Biochemist: What surface does this 89-residue minibinder cover on its target, a PspA-associated domain-containing protein from Thermoleophilia?

The target sequence is MIVRVLGEGQFRLDDTVFNGANAIDERLQAAVEANDAAAFDAALNELVALITDQGERVPDAEIVQSDAIVPGTGTSLEEIHSLLADDGLIPG

The starting binder is SGVKKIFINLLKKVIKNAKKSKPELKKLLKEVKKLDENDAASVATMANIADKAYKTLKDAGELTSEDRIAFYKLNIKLDKRLKELLEAQ

The predicted pose of the binder on its target:
Amino acid sequence: MIVRVLGEGQFRLDDTVFNGANAIDERLQAAVEANDAAAFDAALNELVALITDQGERVPDAEIVQSDAIVPGTGTSLEEIHSLLADDGLIPG
Amino acid sequence: SGVKKIFINLLKKVIKNAKKSKPELKKLLKEVKKLDENDAASVATMANIADKAYKTLKDAGELTSEDRIAFYKLNIKLDKRLKELLEAQ
């Protein structure tokens, strides 16, 4: 599983990190549906931190596509409405 | 077609409004202009340059809401283009 975090690069997620990211993405989706900015900000910060801290950074020289693209921290709830499909940020 | 033109236009826009970010963004624009959107390695490099541009703007406090949306959409187009090129190999 390869995820791009805008401004940070691409990260390879093993099954454990992917399952953690998917659980956080469910909370992020719920916060969007509830229009809860504080919960959204917390979930997005936690998602980015998990990926960047526990994912393996893909070197820039490695040519691989991303399975998902995550907006950087500081992205507002209103911006996310124009970025998300109904499926959330993480496939699955 | 056109992911390179979309990226160049976005960089020109953010350069016009930038202050602290302007020197680095001009450097990144020159790098993008040398790349070939029909080459998988070049498209992957464009995506990495887009991350650098995004971070440069964000760290300087010069990343607008409109620009965040534009960079996200550009990354989707670049990733789609990369998929097309890798599948054609």

Structural biologist: Its third and fourth helices lie across a patch of strands, loops and one helix, where hydrophobic and charged side chains mix with exposed backbone. All the structures and outcomes here are computed predictions, with no experiment behind them.

Biochemist: Binder K52, in helix 3, only grazes target D60. What does K52D do?

Structural biologist: It is predicted to be harmless, but no improvement, so the starting design remains our baseline. The aspartate finds no lasting partner, suggesting that this position contributes little.

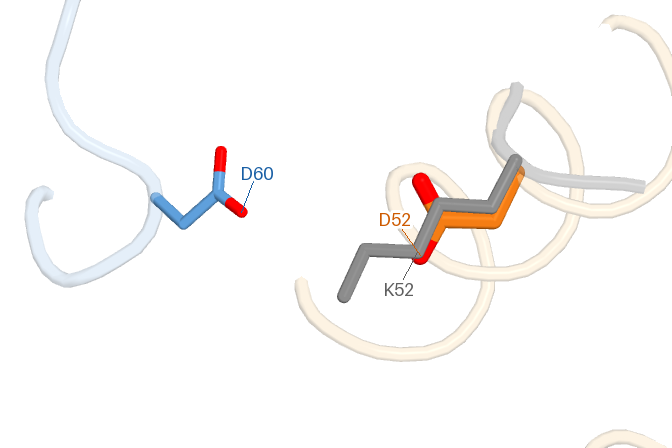
K52D is shown near target D60, with the old side chain gray, the new one orange and target residues blue. The close-ups each come from a single predicted structure, whose polar contacts are dashed; the text follows the consensus of the predictions, so the two can differ.

Biochemist: Binder N48 hydrogen-bonds to target R4 and to the backbone of D60, which it rests against. What about N48D?

Structural biologist: That change is predicted to be harmful. The aspartate forms a salt bridge with R4 but sits close to the negative D60, and the repulsion probably outweighs the gain.

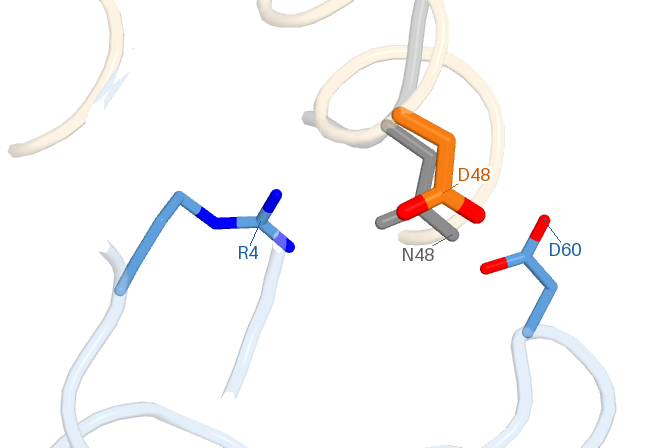
N48D is shown with target R4 and D60.

Biochemist: In helix 4, binder D79 touches target Q65 and S66, hydrogen-bonding to the latter's backbone. How does D79I fare?

Structural biologist: The prediction is neutral. Isoleucine contacts target S66, I69 and P91, and its backbone bonds to Q65. Binder Y72, N75 and K83 each lose an interaction, perhaps cancelling the benefit.

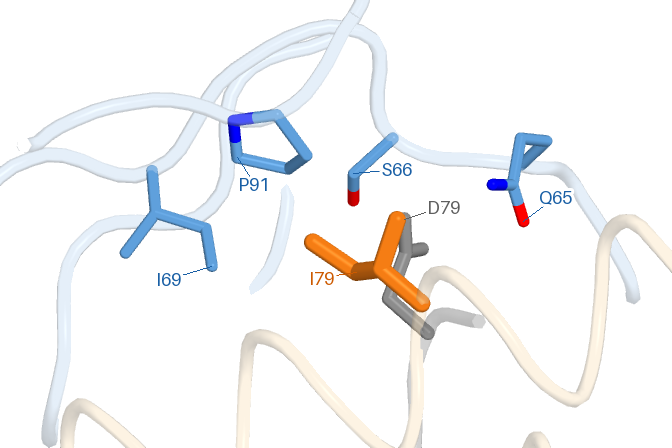
D79I appears among target Q65, S66, I69 and P91.

Biochemist: Binder D51, in helix 3, makes a salt bridge with target R4 and hydrogen bonds to the backbone of G7 and G9. What happens with D51F?

Structural biologist: It is predicted to be very harmful. No reliable binding arrangement emerges, so new contacts can't be described. Presumably a bulky, nonpolar ring cannot replace a carboxylate fitted between an arginine and a loop.

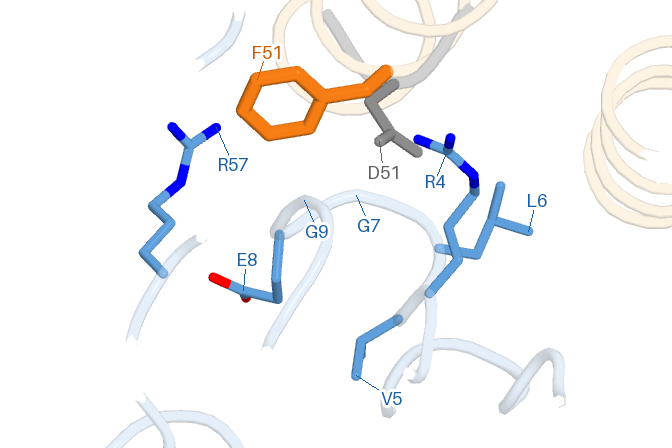
D51F is shown with target R4 through G9 and R57.

Biochemist: Binder N75, in helix 4, lies against target L6 and I69. And N75M?

Structural biologist: This mutant is predicted to be helpful and becomes the baseline. Methionine keeps both contacts and reaches target R4, while binder D79 shifts its packing from target S66 to I69. A flexible, nonpolar chain probably suits this hydrophobic patch better than an amide.

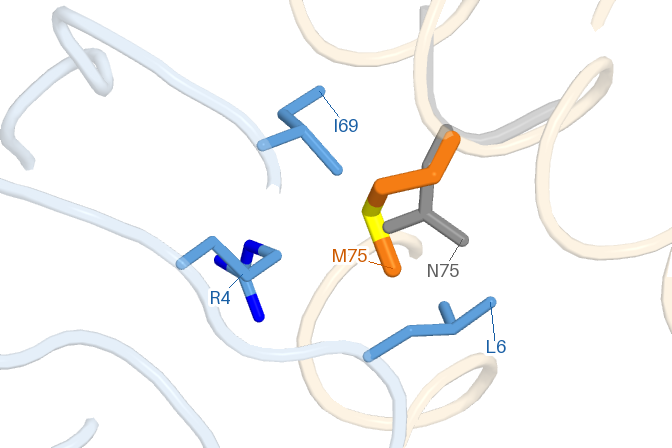
N75M appears beside target R4, L6 and I69.

Biochemist: The binder's own I69, also in helix 4, touches E79 and L83 on the target helix. What does I69K do?

Structural biologist: The change is predicted to be helpful, so it joins N75M in the baseline. Lysine retains both contacts and hydrogen-bonds to target S82, although binder K73 loses its packing against target D86. Its hydrocarbon stem can likely cover L83 while its charged tip suits the polar, acidic surroundings.

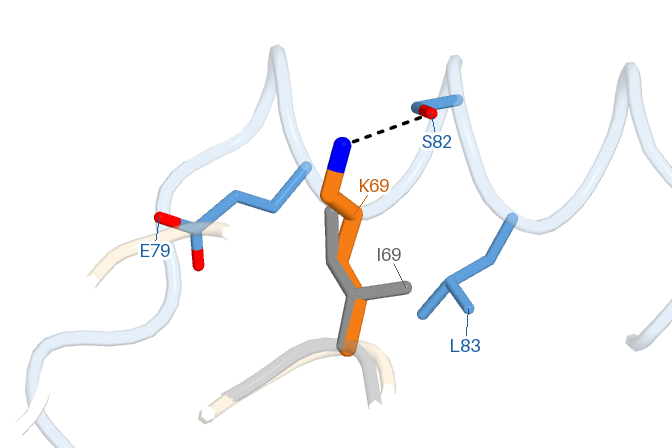
Binder I69K is shown with target E79, S82 and L83.

Biochemist: Binder M75 now contacts target R4, L6 and I69. How about M75D?

Structural biologist: It is predicted to be harmful, and methionine stays. Aspartate gains a salt bridge to R4 and still touches L6 and I69, but placing a charge against those hydrophobic residues probably costs more than the pairing returns.

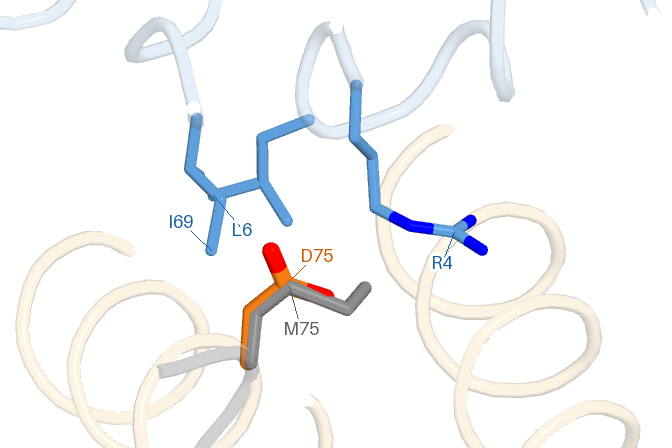
M75D is drawn with target R4, L6 and I69.

Biochemist: Binder A44, in helix 3, rests on target I63. What comes of A44K?

Structural biologist: It comes out as harmless, with no predicted gain. Lysine touches target D60 and I63 and hydrogen-bonds to Q10 and the backbone of P59 and E62. Those additions may be offset as binder N48 rearranges against D60 and binder D51 loses packing against target R4.

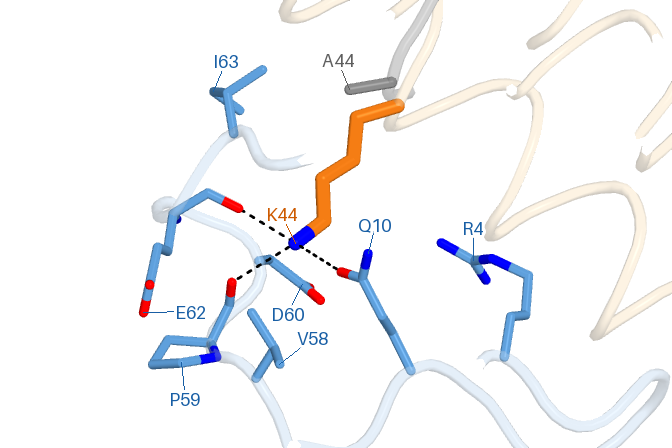
A44K appears with target residues including Q10, P59, D60, E62 and I63.

Biochemist: Binder K73 touches target L83 and forms a salt bridge with D86. What about K73P?

Structural biologist: Although proline often strains helices, it is predicted to be harmless here. It keeps the L83 contact, so the salt bridge seems dispensable. The baseline is unchanged.

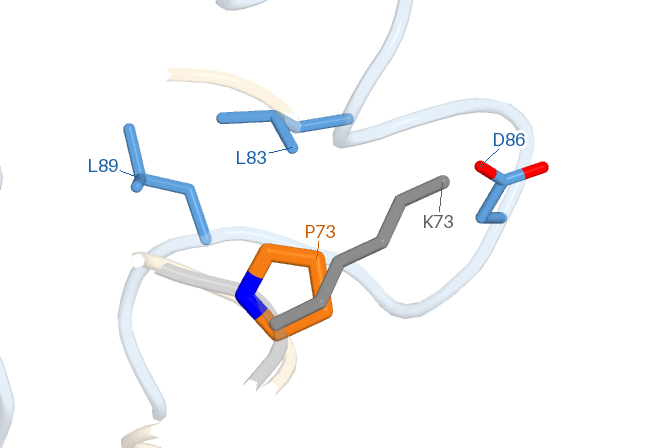
K73P is shown with target L83, D86 and L89.

Biochemist: Binder A41, in helix 3, also meets target I63. Does A41V matter?

Structural biologist: Little difference is predicted. Valine touches the same residue, and its extra bulk apparently adds nothing useful.

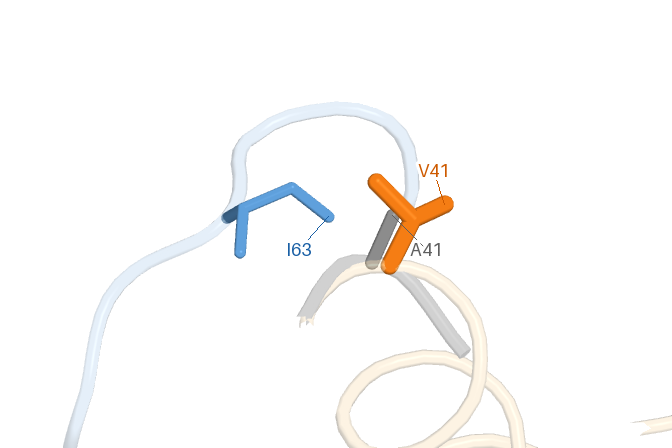
A41V appears next to target I63.

Biochemist: Binder K58 hydrogen-bonds to both the side chain and backbone of target T73. How does K58R compare?

Structural biologist: It is predicted to be neutral. Arginine leaves T73 for a salt bridge with target E8, while binder K55 loses its own bridge to E8. That looks like an exchange of partners without a net gain.

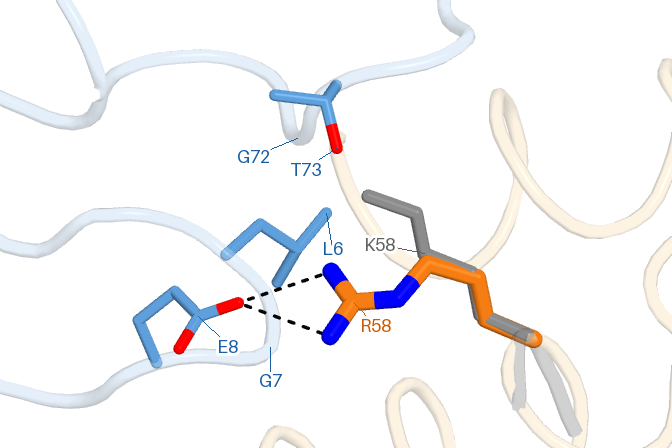
K58R is shown with target L6, G7, E8, G72 and T73.

Biochemist: Binder A47, in helix 3, makes only glancing contact with target R4. What does A47W do?

Structural biologist: That mutant is predicted to be severely harmful. Tryptophan lies against R4, but binder N48 loses its hydrogen bond to that arginine and binder D51 its packing against it. The bridge from binder K55 to target E8 also disappears. The large ring probably crowds this polar network.

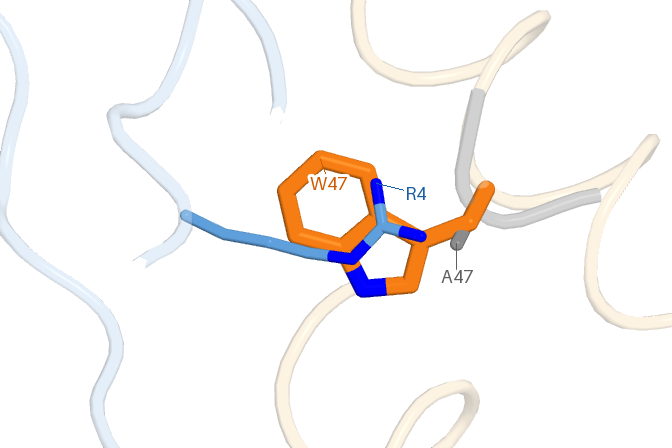
A47W is drawn beside target R4.

Biochemist: Binder Y72, in helix 4, nestles among target L6, I69, P71 and L83 and hydrogen-bonds to the backbone of that I69. And Y72F?

Structural biologist: Removing the hydroxyl is predicted to be harmless, though the baseline keeps tyrosine. Phenylalanine loses the hydrogen bond, holds the same neighbours and adds target P91, suggesting that the ring's packing matters more.

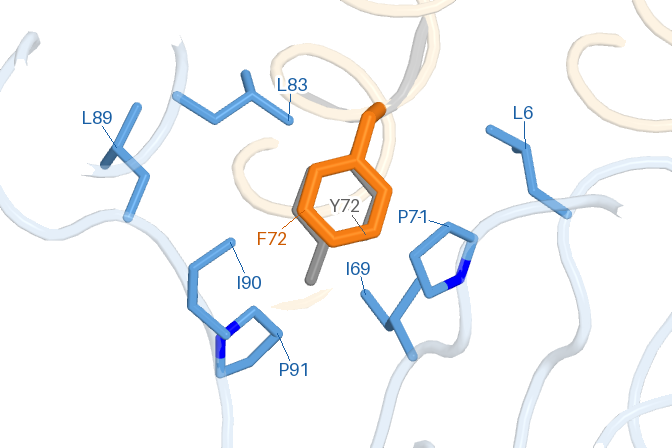
Y72F appears among target residues including L6, I69, P71, L83 and P91.

Biochemist: Binder K69 lies along target E79 and L83 and bonds to S82. What happens with K69F?

Structural biologist: A strongly harmful effect is predicted. The ring touches S82 and L83 but gives up the hydrogen bond and the E79 contact. Nearby, binder R68, K73 and I76 lose packing contacts, though R68 picks up target T75. A rigid aromatic probably fits this partly polar edge poorly.

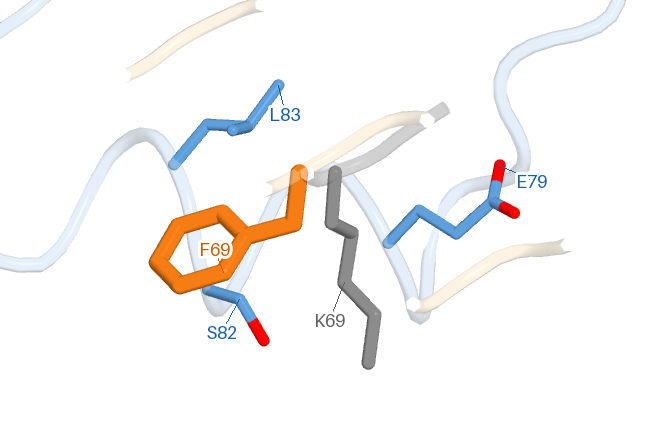
K69F is shown with target E79, S82 and L83.

Biochemist: Back at binder A41, against target I63, what about A41Q?

Structural biologist: Glutamine is predicted to be harmless, without improving on the baseline. Like alanine and valine it touches I63, so the position appears permissive.

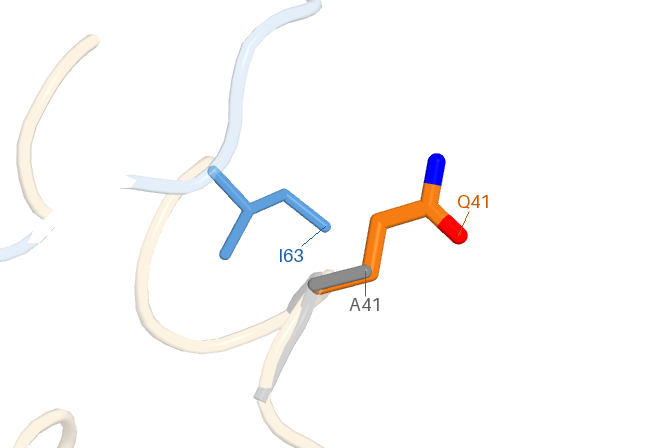
A41Q is drawn next to target I63.

Biochemist: Binder K55 rests on target G7 and pairs with E8. How does K55S fare?

Structural biologist: The predicted effect is neutral. Serine keeps the G7 contact without the salt bridge, which suggests that this charge pair adds little.

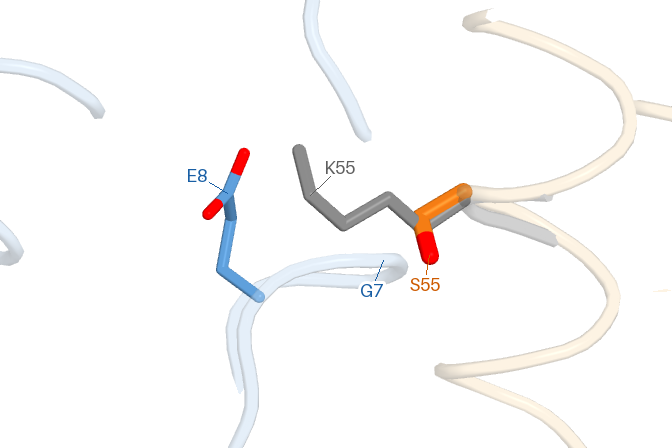
K55S appears with target G7 and E8.

Biochemist: Binder D51 still pairs with target R4 and bonds to the backbone of G7 and G9. What does D51N do?

Structural biologist: It is predicted to be harmful. Asparagine holds on to G7 but loses R4 and G9, and binder K55 loses its bridge to target E8. Since the shape hardly changes, the charged carboxylate is probably what this site needs.

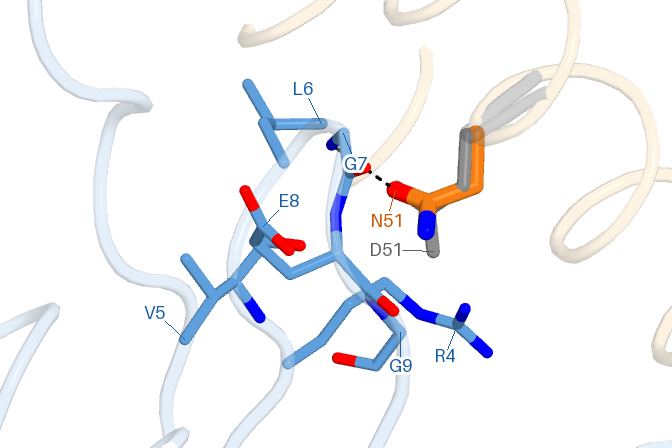
D51N is shown with target R4 through G9.

Biochemist: Which design comes out best overall?

Structural biologist: The one carrying N75M+I69K, which is predicted to be far better than the start and has a confidently modelled interface.

Its sequence is SGVKKIFINLLKKVIKNAKKSKPELKKLLKEVKKLDENDAASVATMANIADKAYKTLKDAGELTSEDRKAFYKLMIKLDKRLKELLEAQ

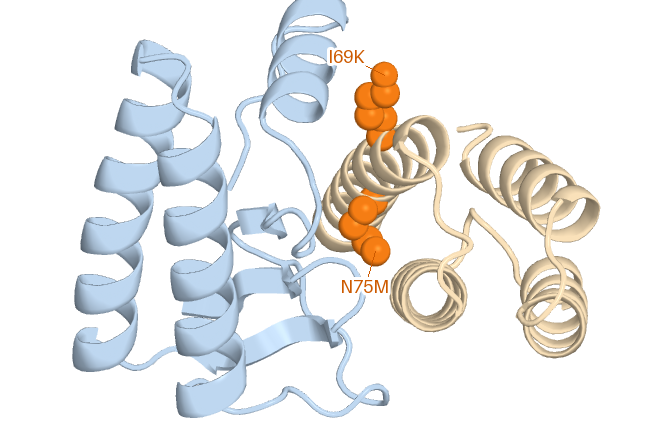
The whole complex shows the target in pale blue and the binder in pale orange, with the side chains changed by N75M+I69K as orange spheres.

Biochemist: So what does this target want from a binder?

Structural biologist: On binder helix 3, the predictions favor a compact polar network around target R4: aspartate at 51 to pair with it and grip the adjoining loop, neutral asparagine at 48 beside target D60, and a small residue at 47 to leave room.

On helix 4, they favor methionine at 75 and an aromatic ring at 72 over target L6 and I69, with lysine at binder 69 reaching along target E79, S82 and L83. Binder positions 41, 44, 52, 55, 58, 73 and 79 tolerate the changes tried, without benefit.

The predictions argue against bulky aromatics at binder 47, 51 and 69, against removing the charge at 51, and against aspartate at 48 or 75. A new salt bridge to target R4 seems worthwhile only where the surroundings also suit the charge.